# Mutating a minibinder against the truncated hemoglobin GlbO

The target was GlbO, a group 2 truncated hemoglobin from Actinomycetes.

Target sequence: MTIPISPVPGEPRRGPAQPEQKQQSLYDMVGEETFRRIVHEFYRRVPDDPVLGPMYPADDLDGAEDRLRWFLVQYWGGPQTFNERRGHPRLRMRHMNFPVTPEARDHWLTIMSQALATVDDEALPAPARAAVWDHMVRVADMLINRE

Starting binder sequence: GPEDFLANFLFGIDPLDVLEEMSQEEIVELFKNPKVARFFWYQYQPLYGDNGIIPFKNAKIRFERDKDGNDYLHLLDLEGKEL

All structures and binding effects here were computed rather than measured, so they may be mistaken.

## E20K and W41Y

The binder's E20, in helix 2, formed a salt bridge with target R86, while its W41, in helix 4, rested on target I5. With E20K and W41Y together, predicted affinity fell sharply. Y41 still reached I5, but K20 had no steady partner, and binder P55 and F56 also lost R86. Placing a positive charge near that arginine was the likelier problem, although neither mutation was tested alone.

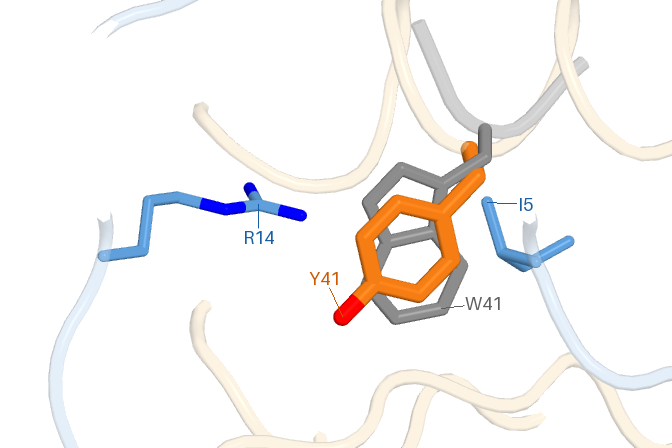
W41Y beside target I5 and R14, with the old side chain in gray, the new one in orange and target residues in blue. Only one of the repeated predictions is pictured each time, with dashes for its possible hydrogen bonds; the description keeps to bonds found in a majority of the models.

## R65K

Binder R65, in strand 2, hydrogen-bonded to the backbone of target R14 and lay near the like charge of R13. R65K scored level with the starting design and was not kept. The lysine lost the hydrogen bond and sat near R14, so the repulsion probably just moved.

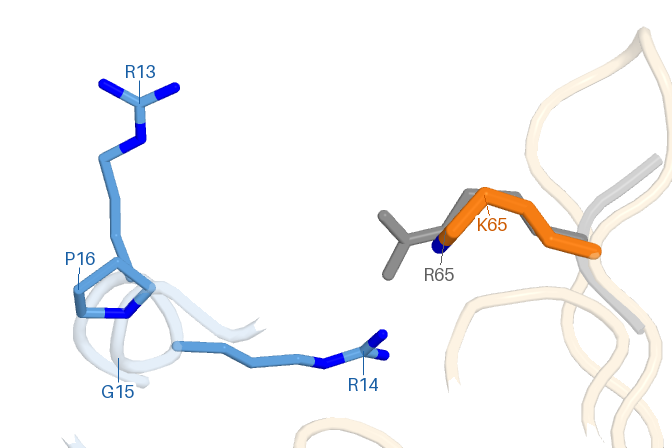
R65K with target R13, R14, G15 and P16.

## D71E

In strand 3, binder D71 lay against target I5 and paired with it backbone to backbone. D71E left predicted affinity essentially unchanged and was set aside. Both interactions survived, as one might expect where pairing depends on the main chain.

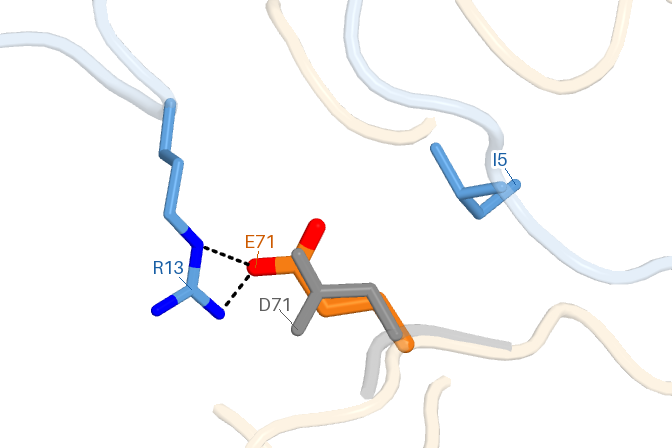
D71E with target I5 and R13.

## L10F and Q43F

Binder L10, in helix 1, nestled against target V100, W108 and L143, with backbone hydrogen bonds to Y56 and W108. Binder Q43, in helix 4, touched target F71 and V139 and hydrogen-bonded to H135. Turning both into phenylalanine was disfavored by the calculation.

F10 additionally reached target L52, A104 and R105, and F43 reached M142, but the bonds to W108 and H135 disappeared. The added packing apparently did not repay what was lost.

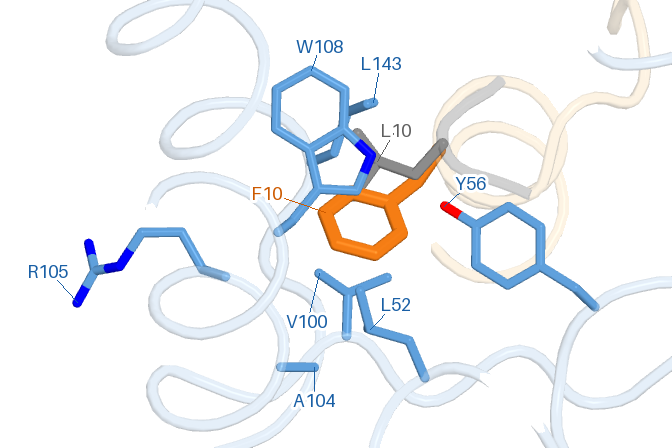
L10F in the double mutant, among target L52, Y56, V100, W108 and L143.

## L10F

The next design carried only L10F, replacing the leucine that met target V100, W108 and L143. It scored about the same as the start, which remained the best design so far. The ring again gained packing and lost the W108 hydrogen bond, seemingly an even trade. That pointed to Q43F as the liability in the previous pair, perhaps because phenylalanine cannot hydrogen-bond to target H135.

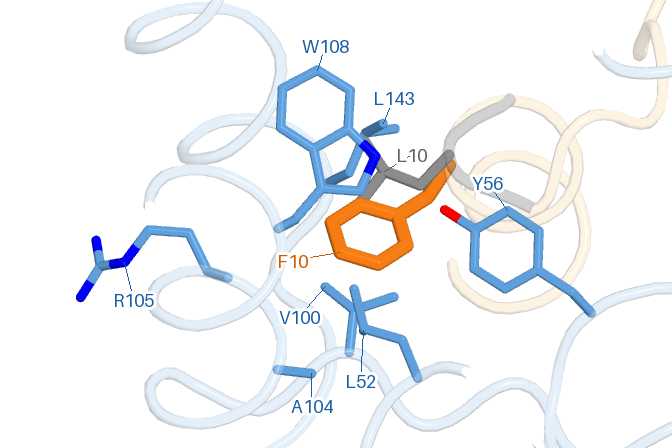
L10F alone, among target L52, V100, A104, R105 and W108.

## G12Y and Y48H

Binder G12, in the loop after helix 1, made a backbone hydrogen bond to target R67. Binder Y48, in helix 4, leaned on target N83 and hydrogen-bonded to it. With G12Y and Y48H, the modelled interface deteriorated badly.

Y12 kept the R67 bond and touched target P57 and F98, but H48 only grazed N83, and binder L10, I13 and L47 lost contacts. Crowding in the loop, the weakened N83 contact or both could have been responsible.

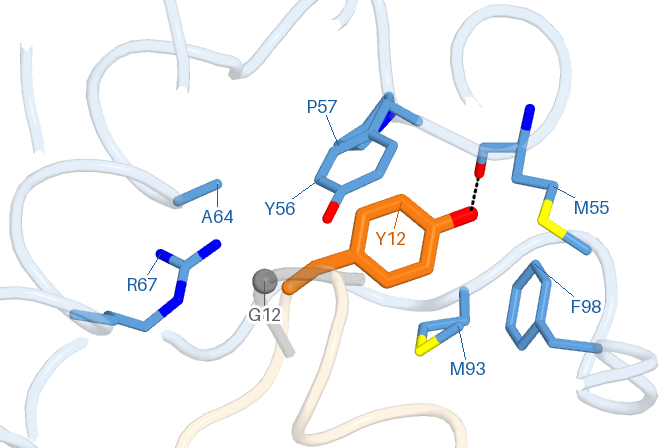
G12Y with target P57, R67 and F98.

## F9M and F39Y

Binder F9, in helix 1, covered target F71, V139 and L143, and binder F39, in helix 4, met M142 and L143. Combining F9M with F39Y scored far below the starting design. Y39 kept its partners, whereas M9 retained only F71. A flexible methionine probably covered this hydrophobic patch less well than a ring, though the new hydroxyl on Y39 may also have carried a cost.

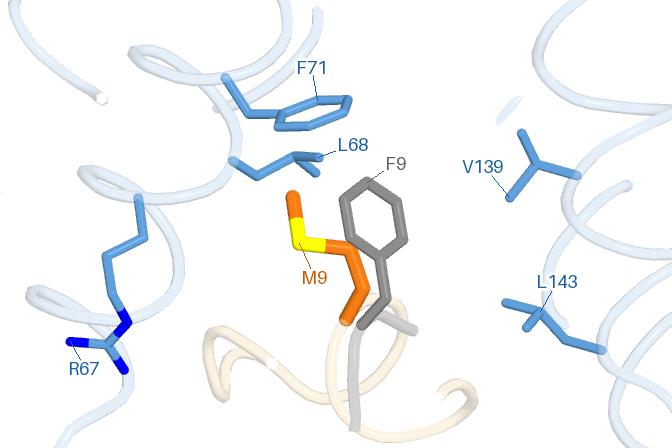
F9M with target F71, V139 and L143.

## D4Q

Early in helix 1, binder D4 hydrogen-bonded to target N145 and formed a salt bridge with R146. Predicted affinity fell with D4Q. The glutamine lost both interactions and merely brushed target M96 and N97, while binder A7, N8 and F11 all lost target F98. The aspartate seemed to help hold this helix in position.

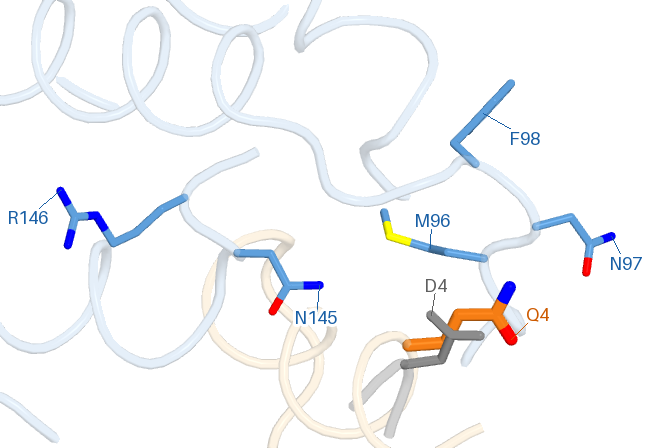
D4Q with target M96, N97, F98, N145 and R146.

## F11Q

Binder F11, at the other end of helix 1, sat among target M55, Y56, F98 and V100. The calculation disfavored F11Q. Glutamine kept M55 and F98 but lost Y56 and V100, suggesting that a polar amide was a poor substitute for a ring in this largely nonpolar site.

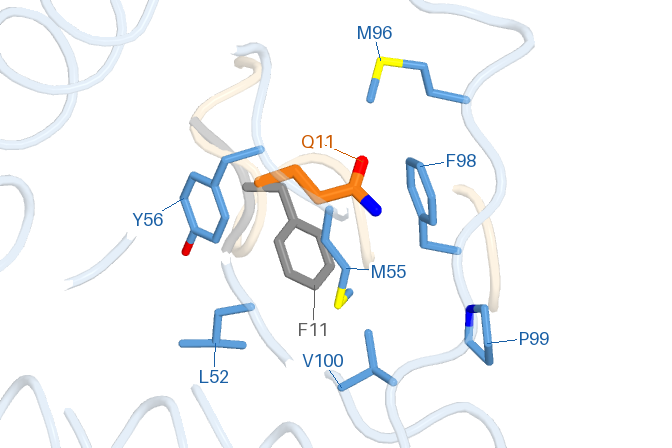
F11Q with target M55, Y56, F98 and V100.

## R38F

Binder R38, in helix 4, made only glancing contact with target I5, S6 and V8. With R38F, predicted affinity rose, and this became the best design so far. The phenylalanine settled against target I5 and M142, with some contacts also shifting in binder helix 1. A ring probably suited these hydrophobic neighbors better than a charged group that prefers water. All later designs carried R38F.

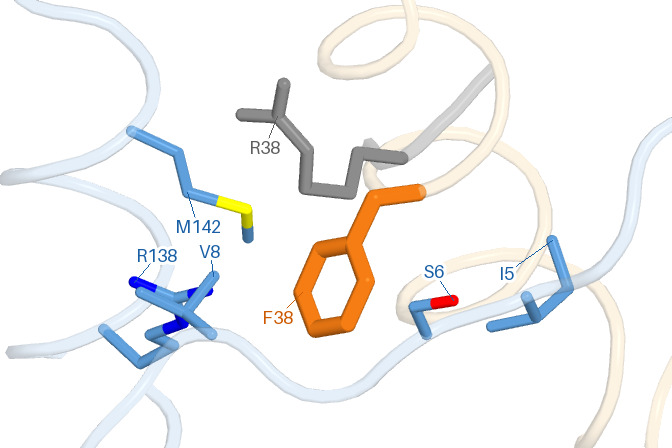
R38F with target I5, S6, V8 and M142.

## E20L and L73F

Binder E20 still held its salt bridge to target R86, and binder L73, in strand 3, paired with the backbone of target I3. Adding E20L and L73F gave a design that scored below the R38F design. F73 preserved the pairing and added packing against I3 and I5, but L20 hardly reached target R86 or H88. Losing the salt bridge plausibly outweighed anything the ring contributed.

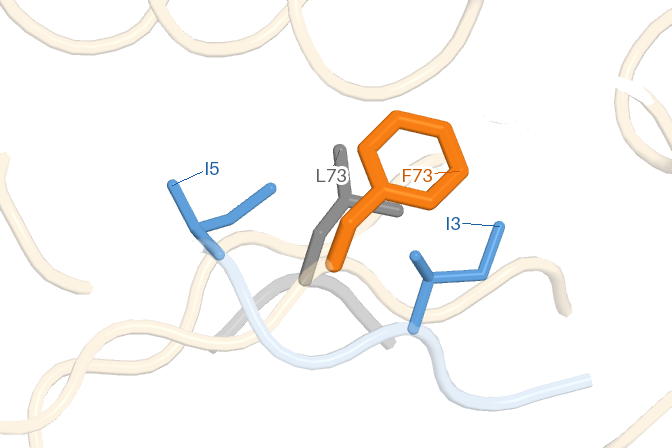
L73F with target I3 and I5.

## A37K and R65E

Binder A37, in helix 4, touched target I3, while binder R65 now only skimmed target R14 through A17. The modelled interface improved with A37K and R65E, and both were carried forward in the best design so far.

K37 still touched I3, and E65 had no steady target contact. Binder F39 gained target M142, but other contacts were lost, so the contacts did not clearly explain the result. Reversing a positive charge near target R13 and R14 may have helped, but neither mutation could be credited separately.

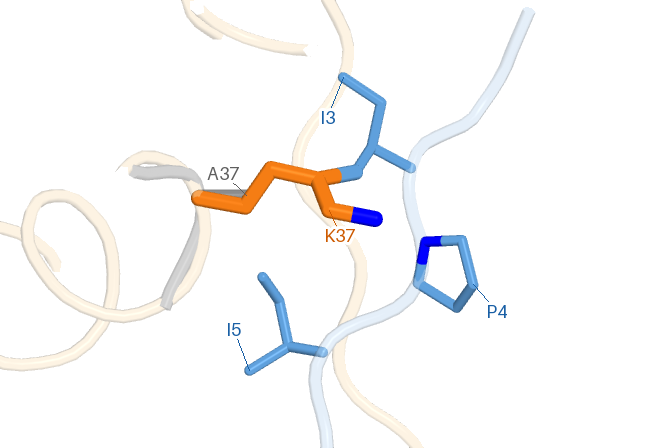
A37K with target I3, P4 and I5.

## E20F and F31Y

Binder E20 remained paired with target R86, and binder F31, in helix 3, now scarcely met target I3. Predicted affinity dropped steeply with E20F and F31Y. F20 lay against R86 and Y31 against I3, but the salt bridge was gone. Every design that replaced E20 had lost ground, which suggested that its charge mattered, although each also carried a second mutation.

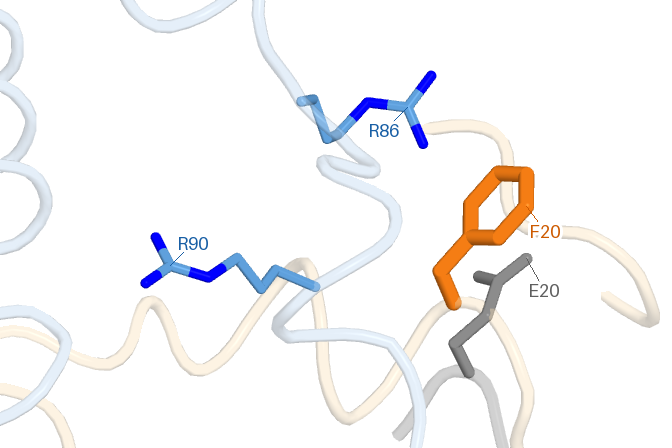
E20F with target R86 and R90.

## D4E

In the best design so far, binder D4 contacted target N145 through packing and a backbone hydrogen bond, and kept its salt bridge with R146. D4E was strongly disfavored by the calculation. Glutamate retained the salt bridge but left N145 for N97, and binder F9 lost target L143. Together with D4Q, this implied that charge alone was insufficient: both longer side chains gave up N145, so aspartate's short reach probably mattered.

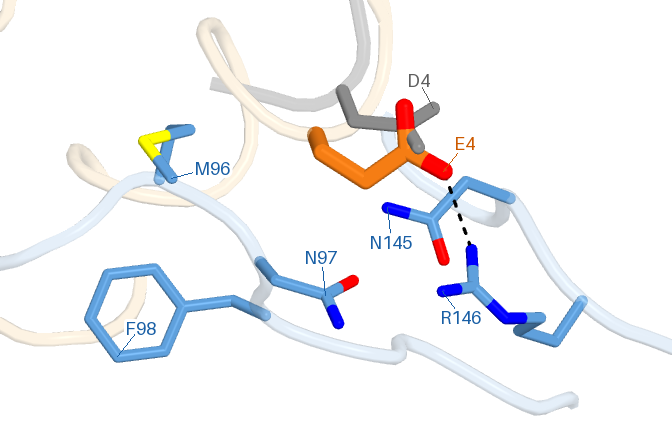
D4E with target N97, N145 and R146.

## L47Y

Binder L47, in helix 4, fitted among target F71, Q74, Y75 and F82, with backbone hydrogen bonds to Q74 and N83. L47Y scored far below the best design so far. The tyrosine hydrogen-bonded to target Q80 and N83 but abandoned F71, Y75 and F82. It was probably too long for that aromatic pocket, and the polar contacts did not appear to compensate.

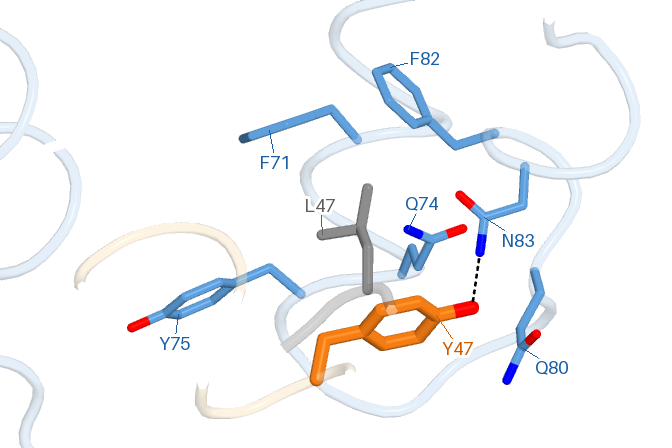
L47Y with target F71, Q74, Y75, Q80, F82 and N83.

## Y44F and Y72W

Binder Y44, in helix 4, lightly touched target F82, and binder Y72, in strand 3, lay against target T2 and P4. With Y44F and Y72W, predicted affinity fell a long way. The binder could not be placed reliably on the target, so no contacts were available to explain the fall or separate the mutations.

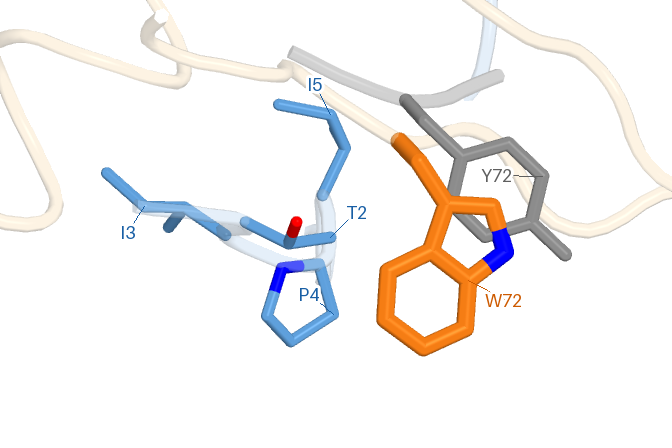
Y72W with target T2, I3, P4 and I5.

## The design with A37K, R38F and R65E

The best design overall carried A37K, R38F and R65E. It scored far above the start, and its interface was predicted with confidence.

Final binder sequence: GPEDFLANFLFGIDPLDVLEEMSQEEIVELFKNPKVKFFFWYQYQPLYGDNGIIPFKNAKIRFEEDKDGNDYLHLLDLEGKEL

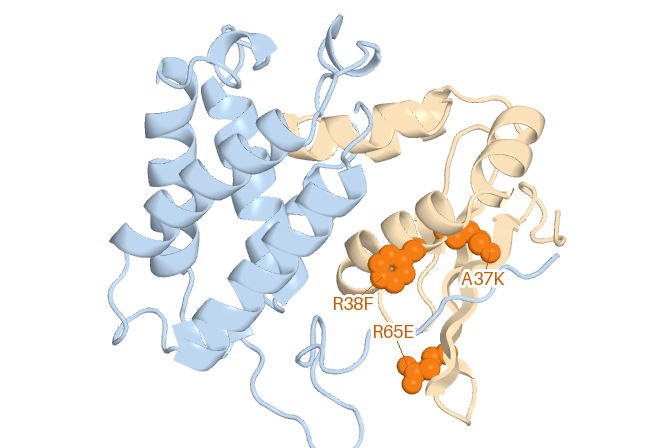
The whole final complex, with the target in pale blue, the binder in pale orange and the A37K, R38F and R65E side chains as orange spheres.

## What GlbO wants from a binder

The predictions favored well-fitted hydrophobic side chains on binder helices 1 and 4. These included a ring at position 9 for target F71, V139 and L143, and another at 11 for target M55, Y56, F98 and V100. Leucine suited position 47, while position 10 accepted leucine or phenylalanine. The only gain traced to a single mutation came from phenylalanine at 38, which met target V8 and M142 in the final model.

Around that core, the calculation preferred specific polar partners: a short aspartate at binder position 4 for target N145 and R146, and probably glutamate at 20 for R86 and glutamine at 43 for H135. Binder strand 3 paired with the backbone of the target's N-terminal segment and tolerated either acid at 71. Lysine at 37 and glutamate at 65 were favored as a pair.

The predictions argued against lengthening binder D4, making F11 polar or enlarging L47 to tyrosine. Less directly, the paired mutations warned against adding bulk at G12, shrinking Y48 or trading a salt bridge for extra packing.